Target, an FeS cluster biogenesis domain-containing protein from Paenibacillus: MKITFSPAAIERLTSELSGQSSRLKLLYDTEGCGCVMNGVPTLLRIEQPEEGDVKAVSSPYEIWYEKRYEVFFEDELKVDYRPGTPSFILRSDNQTYTTHLLLLK

Starting nanobody: EVQLVESGGGLVQPGGSLRLSCTASGMIFGPYIIGWYRQAPGNQRELAATIASNGVPYYADSVKGRFTISRDKNTVYLQMNSLKPEDTAVYYCHLAVKNSHGGLDQYWGQGTQVTVSS

Predicted complex (target, then binder):
């Protein structure tokens, strides 16, 4: 899975991470845990990946995701940001996955 | 509407084996994950094993190496070997299907009891 970022998303996300090199994880939960909405992607800052996590092909950020949920995503994803809003956008050329992609720290 | 029917639970001695099956009635459209969750009395429901529509299996650490998940058409199987008393639980079939508006449709079976006791 390849994940790219728009210039606006890079500017905002770098600011949110305070310029630190950080590992991110694309969360996707089918069980309905209280931390994320069921079936809605979310970004989480992590210290290290867990067993079952796979590294995406991504730049400039290191992104991990759970292999078991890969079936629900297309091969190429884009993270975008509309200035003046509180959240990011996760999309592909074919669809928008969410307009409320949150960064959890 | 998809319905899930489990079978194959029962009473078995430690070290024994059981094979659970779950049949999905109805048509599944789109990518999906199907598998088994289990709940022991007084505990939270936990994942045991899943298999994605692309064939990728996933196992919880507690069952890895002892359980094998497989799928044939509309039926998913859980082969449970080297059973332990701590595997005693109600096992629920679970299906998550990507729907046409970007969300997930989820379905649960009624549960089948597995008891591992001497």
């Amino acid at each position: 899975m390849k994940i790219t970022f728009s210039p606006a998303a890079i500017e905002r996300l770098t600011s949110e991470l305070s310029g630190q090199s950080s590992r991110l994880k694309l969360l996707y939960d089918t069980e309905g845990c209280g931390c994320v909405m069921n079936g809605v992607p979310t970004l989480l800052r992590i210290e290290q990946p867990e067993e079952g996590d796979v590294k995406a092909v991504s730049s400039p950020y290191e992104i991990w995701y759970e292999k078991r949920y890969e079936v629900f995503f297309e091969d190429e994803l884009k993270v975008d940001y509309r200035p003046g809003t509180p959240s990011f956008i996760l999309r592909s050329d074919n669809q928008t996955y969410t307009t409320h992609l949150l960064l959890l720290k | 509407e998809v319905q899930l029917v489990e079978s194959g639970g029962g009473l078995v001695q430690p070290g024994g084996s059981l094979r659970l099956s779950c049949t999905a009635s109805g048509m599944i459209f789109g990518p999906y994950i199907i598998g088994w969750y289990r709940q022991a009395p007084g505990n939270q429901r936990e994942l045991a094993a899943t298999i994605a529509s692309n064939g990728v299996p996933y196992y919880a650490d507690s069952v890895k190496g002892r359980f094998t998940i497989s799928r044939d058409k509309n039926t998913v199987y859980l082969q449970m070997n080297s059973l332990k008393p701590e595997d005693t639980a109600v096992y629920y079939c679970h299906l998550a299907v990507k729907n046409s508006h970007g969300g997930l449709d989820q379905y649960w079976g009624q549960g089948t009891q597995v008891t591992v006791s001497s």

The site combined a helical stretch of the target, bearing R68, Y69, V71 and F72, with strand and loop residues around Y28, T30 and G39. The nanobody's CDR1 and CDR2 lay against the helix, while CDR3 reached from F72 to the strands and loops. All structures and binding outcomes here were computed, and none was measured. Numbering is sequential along each chain, without an antibody scheme, and every swap is in the binder.

## Round 1: Y58K, Q106Y

Predicted affinity for the Y58K, Q106Y variant fell sharply, and the starting design stayed. Binder Y58 had packed against target R68, while binder Q106 had hydrogen-bonded to target N38 and the backbone of T30. Lysine may have been repelled by the arginine, and tyrosine could hardly copy both bonds, but no reliable complex emerged to show either effect.

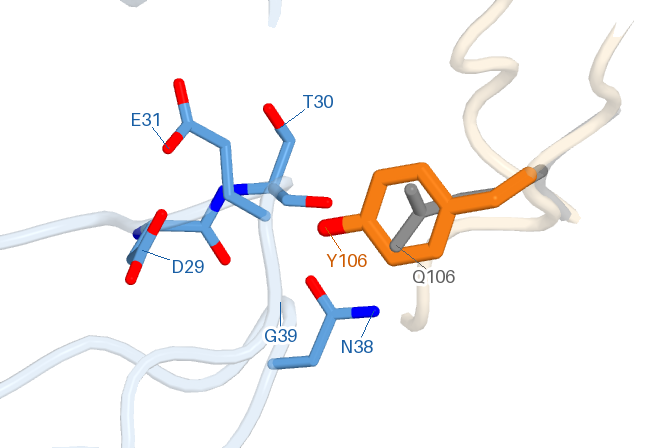
Q106Y overlaid on the earlier pose near target T30 and N38, with the old side chain gray, the new one orange and target residues blue. Only one of the repeated predictions is pictured each time, with dashes for its possible hydrogen bonds; some don't hold up in repeat predictions, and the text doesn't count them.

## Round 2: Y32V, Y58F

With Y32V and Y58F, computed affinity decreased steeply. Binder Y32 had only grazed target V71 and F72, and phenylalanine preserved the ring that had met target R68. The old contacts did not explain why the variant could not be placed with confidence.

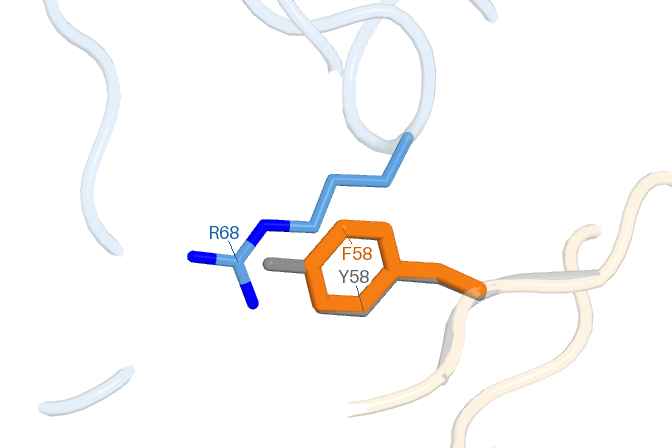
Y58F overlaid on the earlier pose beside target R68.

## Round 3: S53L, N54S

S53L and N54S made for a much worse predicted binder, with no dependable pose. In CDR2, N54 had rested on target V71 and S53 had brushed it. Shortening the closer residue while enlarging its neighbour may have spoiled that fit.

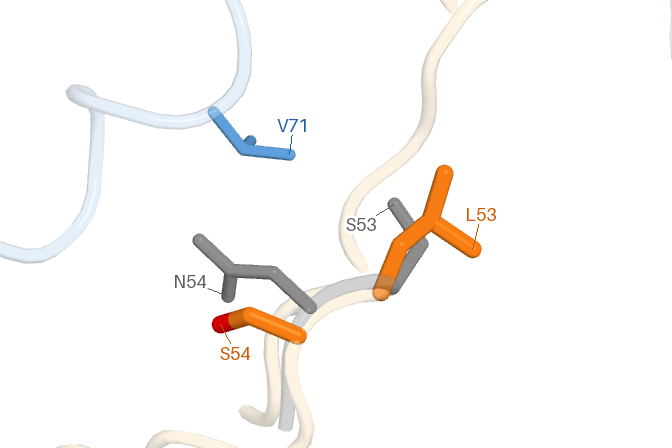
S53L and N54S overlaid on the earlier pose beside target V71.

## Round 4: Y32L, N54H, Y58T, G102T

Together, Y32L, N54H, Y58T and G102T produced a large loss in modelled binding, leaving the pose uncertain. The swaps altered the packing on target V71, removed the ring against target R68 and replaced a flexible glycine near target G39. None could be singled out.

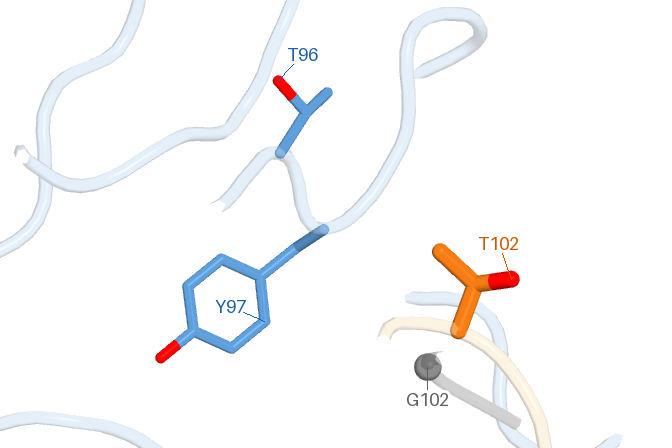
G102T overlaid on the earlier pose with target T96 and Y97.

## Round 5: P31F, Y32F, Y58F, L104V

For predicted binding, the combination of P31F, Y32F, Y58F and L104V was strongly detrimental. Binder P31 had lain against target V71 and F72, and binder L104 had spanned target Y28, T30, G39 and F72. Valine may have been too short for that span, although no trustworthy pose was available to check.

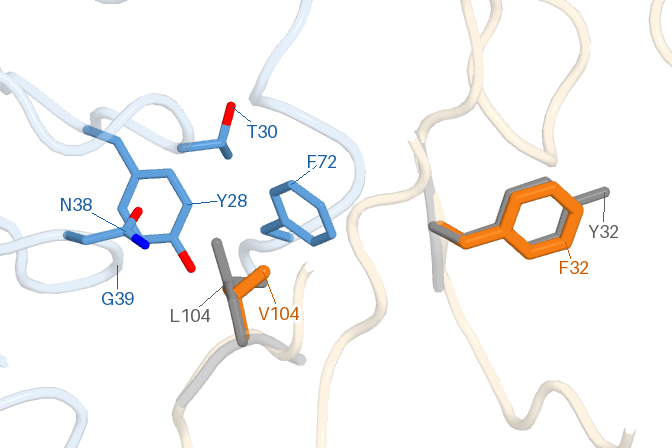
L104V and Y32F overlaid on the earlier pose near target Y28, T30, G39 and F72.

## Round 6: Y32W, A96E

With Y32W and A96E, engagement with the target likely intensified, and the variant became the best design so far. Binder A96 had simply packed against target T30. Glutamate instead hydrogen-bonded to target Y69 and lay against Y69 and F72, while binder W32 remained as peripheral as the tyrosine.

Elsewhere, binder L47 met target R68, and binder K98 gained a hydrogen bond to the backbone of target F72 and contact with target Y97. Losses included the salt bridge from binder K64 to target E51. The carboxylate, an acceptor well suited to a tyrosine hydroxyl, was the likelier contributor, but neither swap was tested alone.

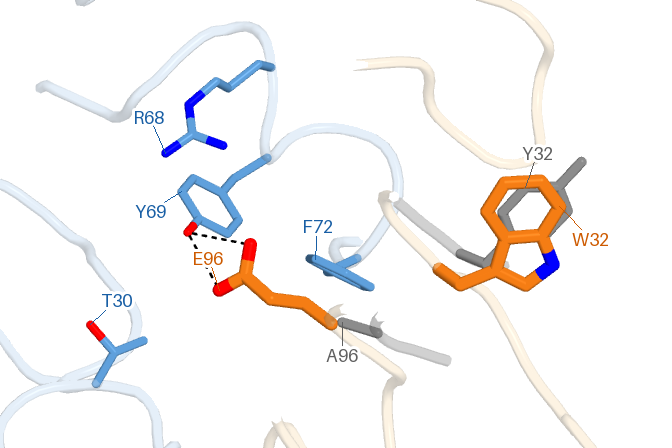
A96E and Y32W with target T30, R68, Y69 and F72.

## Round 7: A52L, G103H

Predicted affinity for the A52L, G103H variant dropped far below that of the round 6 design, with no convincing pose. Binder A52 had sat against target V71, perhaps leaving little room for leucine. Binder G103 had only skimmed target Y28, G39 and V40, so the histidine's part was unclear.

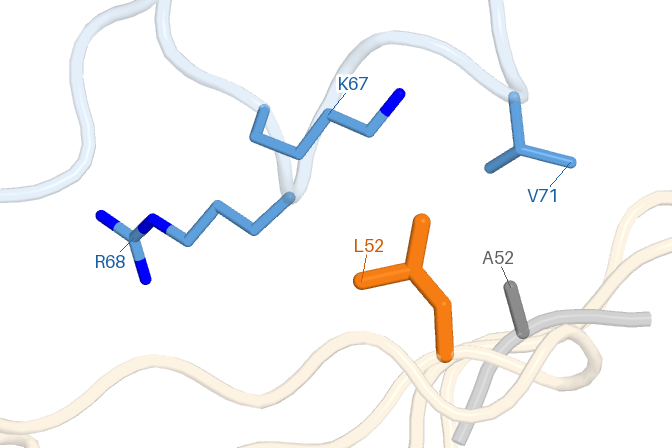
A52L with target K67, R68 and V71.

## Round 8: P31G, T50I

The P31G, T50I variant's computed affinity decreased greatly, and its placement was unreliable. Glycine removed the proline ring that had covered target V71 and F72, and may have loosened CDR1. Binder T50 had made only glancing contact with target R68.

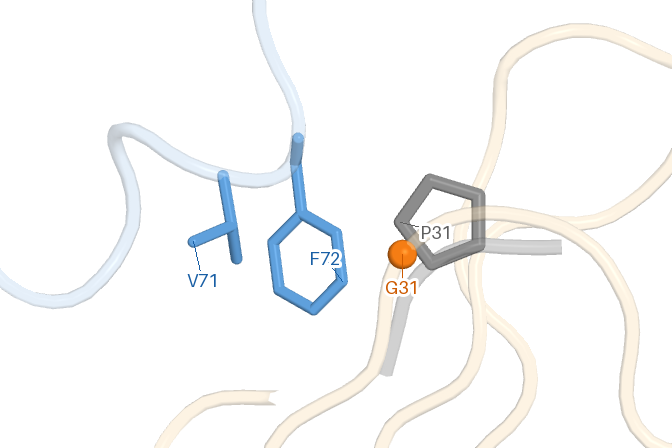
P31G with target V71 and F72.

## Round 9: I33L, A52G, K98Y, G103N

I33L, A52G, K98Y and G103N made for a far poorer predicted binder, without a settled pose. Binder I33 had fitted against target Y69, V71 and F72, and binder A52 against V71. Reshaping one and trimming the other may have weakened this hydrophobic patch, while tyrosine also displaced the lysine bonded to the target's backbone.

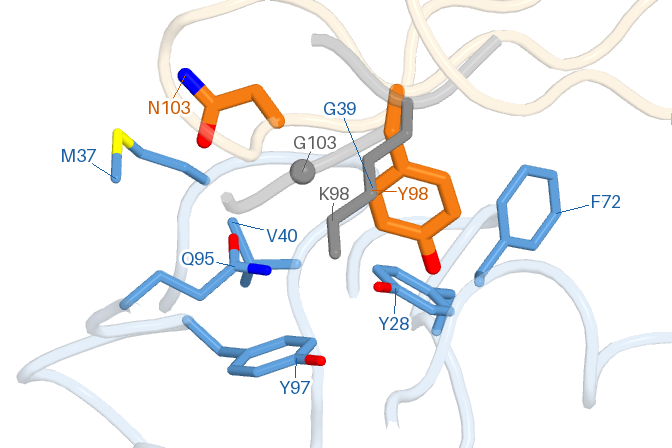
K98Y and G103N overlaid on the earlier pose near target Y28, V40, F72 and Y97.

## Round 10: A52S, S53R

Introduced into the best design so far, A52S and S53R produced a heavy loss in predicted binding and no credible complex. Both put more polar groups near target V71, whose hydrocarbon side chain could offer neither a hydrogen bond nor a countercharge.

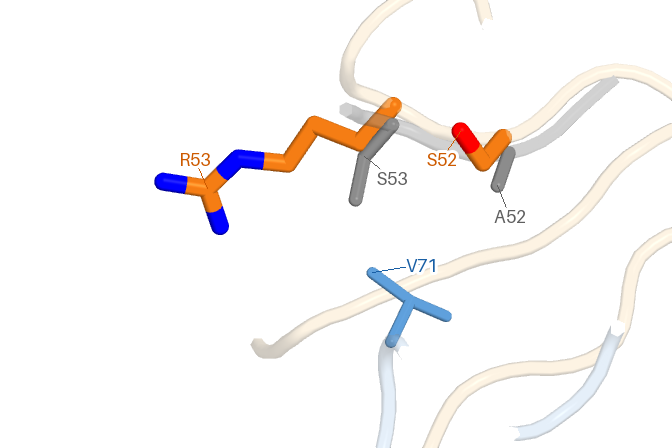
A52S and S53R overlaid on the earlier pose beside target V71.

## Round 11: K98L, G103Y

As far as modelled binding went, K98L with G103Y was beneficial, and both were carried forward. Leucine gave up the lysine's backbone hydrogen bond and its contact with target Y97, but packed against the target's aromatic Y28 and F72. Tyrosine reached target M37 and V40, where glycine had offered almost nothing.

Binder E96 also formed a salt bridge with target R68, binder Y58 met target G52, and binder D61 made a backbone hydrogen bond with target E51. Added hydrophobic packing plausibly helped, though the credit could not be divided.

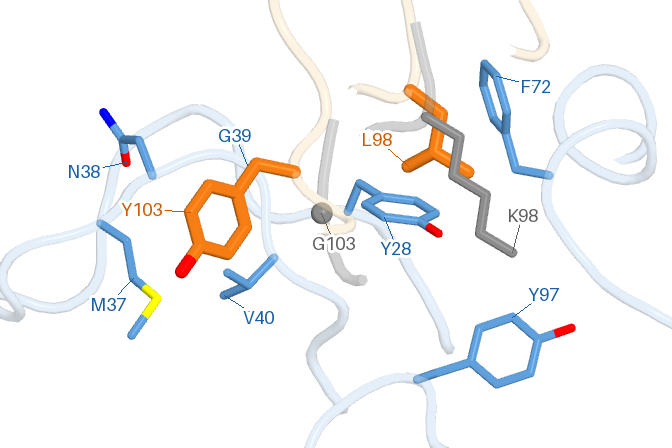
K98L and G103Y with target Y28, M37, V40 and F72.

## Round 12: Y58E, L98S

With Y58E and L98S, engagement likely faded severely, and no firm pose remained. Serine was too small and polar to replace leucine against target Y28 and F72. Glutamate might have paired with target R68, but it removed the ring lying on R68 and G52 and brought negative charge near target E51.

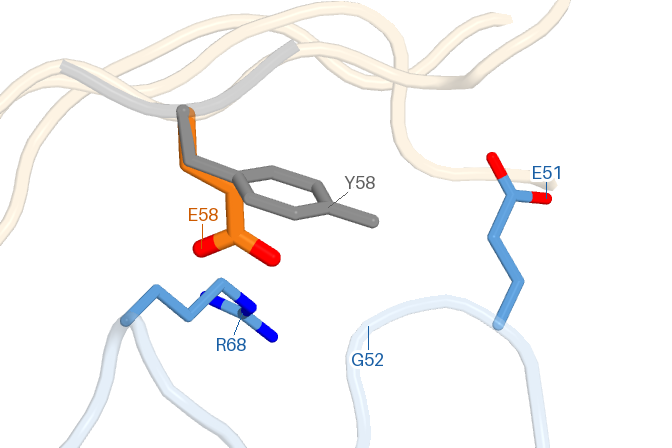
Y58E overlaid on the earlier pose near target E51, G52 and R68.

## Round 13: A52F, L104H

Predicted affinity for the A52F, L104H variant went down steeply, with the pose unresolved. Binder L104 had packed against target Y28, G39 and F72, and shared a backbone hydrogen bond with G39. Polar histidine may have suited that niche poorly, and phenylalanine may have crowded target V71.

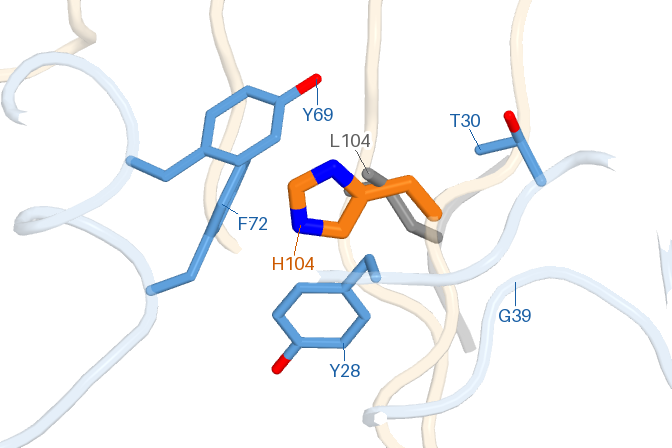
L104H overlaid on the earlier pose among target Y28, G39 and F72.

## Round 14: S53W, L104W

The S53W, L104W variant's modelled affinity decreased markedly, and it could not be positioned reliably. Tryptophan kept position 104 hydrophobic but was perhaps too bulky between target Y28 and F72. The second indole, replacing a serine at the edge of target V71, could also have been responsible.

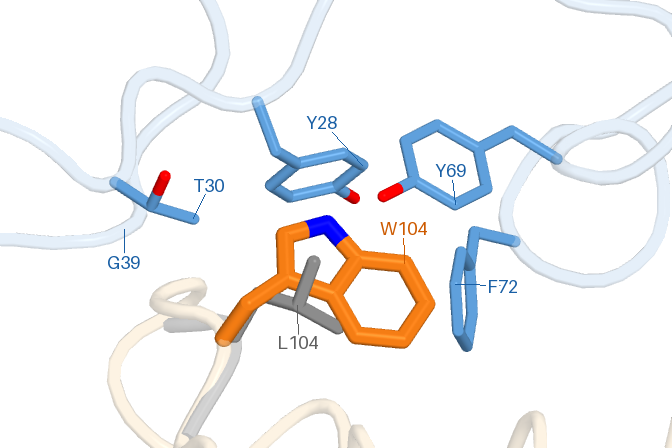
L104W overlaid on the earlier pose among target Y28, G39 and F72.

## Round 15: F29S, H101N, Y103R, D105T

F29S, H101N, Y103R and D105T made for a better predicted binder, which became the best design so far. Arginine kept the tyrosine's contact with target M37, presumably through its aliphatic stem, but lost V40. Binder Q106 gained a hydrogen bond to target T30. The other swapped positions had no lasting target contact before or after, so the contacts explained little of the gain.

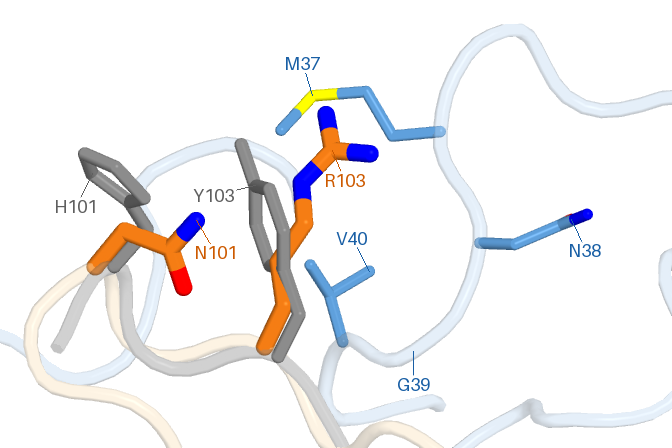
Y103R and H101N with target M37, N38, G39 and V40.

## Round 16: P31L, T50P, Y58F, R103K

P31L, T50P, Y58F and R103K produced a loss in computed binding and were not kept. Binder L31 still packed against target V71 and F72, and binder F58 against target G52 and R68, while binder P50 remained marginal. Lysine moved from target M37 to N38. That shift, or proline straining the binder's strand at position 50, may have been the cost.

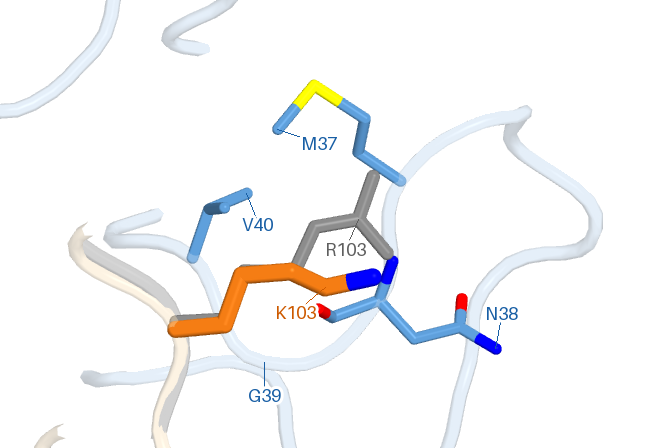
R103K with target M37, N38, G39 and V40.

## The final design

The round 15 design was best overall: EVQLVESGGGLVQPGGSLRLSCTASGMISGPWIIGWYRQAPGNQRELAATIASNGVPYYADSVKGRFTISRDKNTVYLQMNSLKPEDTAVYYCHLEVLNSNGRLTQYWGQGTQVTVSS

It differed from the start by F29S, Y32W, A96E, K98L, H101N, G103R and D105T. Its predicted binding was far better, although the interface was modelled with only moderate confidence.

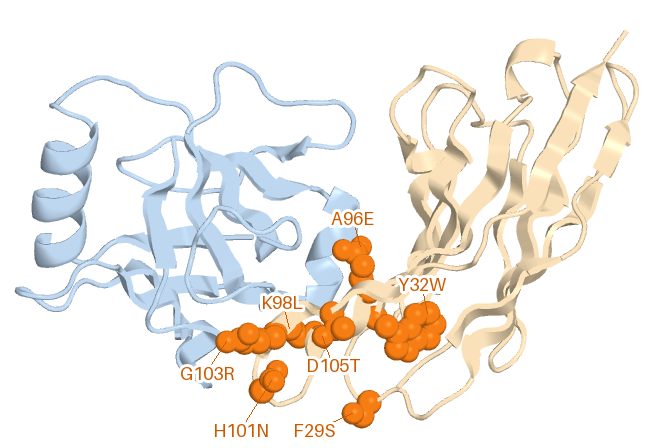
The final complex, with the target pale blue, the binder pale orange and side chains that differ from the start as orange spheres.

## What the target favored

The predictions favored compact hydrophobic cover for target V71 and F72, supplied by binder P31, I33 and A52, with N54 alongside. They favored leucines at binder positions 98 and 104 against target Y28 and F72, and a long side chain at 103 reaching target M37. The polar anchors were binder E96, paired with target R68 and Y69, and binder Q106, bonded to target T30. An aromatic ring at binder position 58 lay against R68.

The predictions disfavored variants that resized or added polarity to binder position 52, replaced P31 or L104, or removed the ring at 58. Because every swap came with others, these preferences remained inferences about individual positions.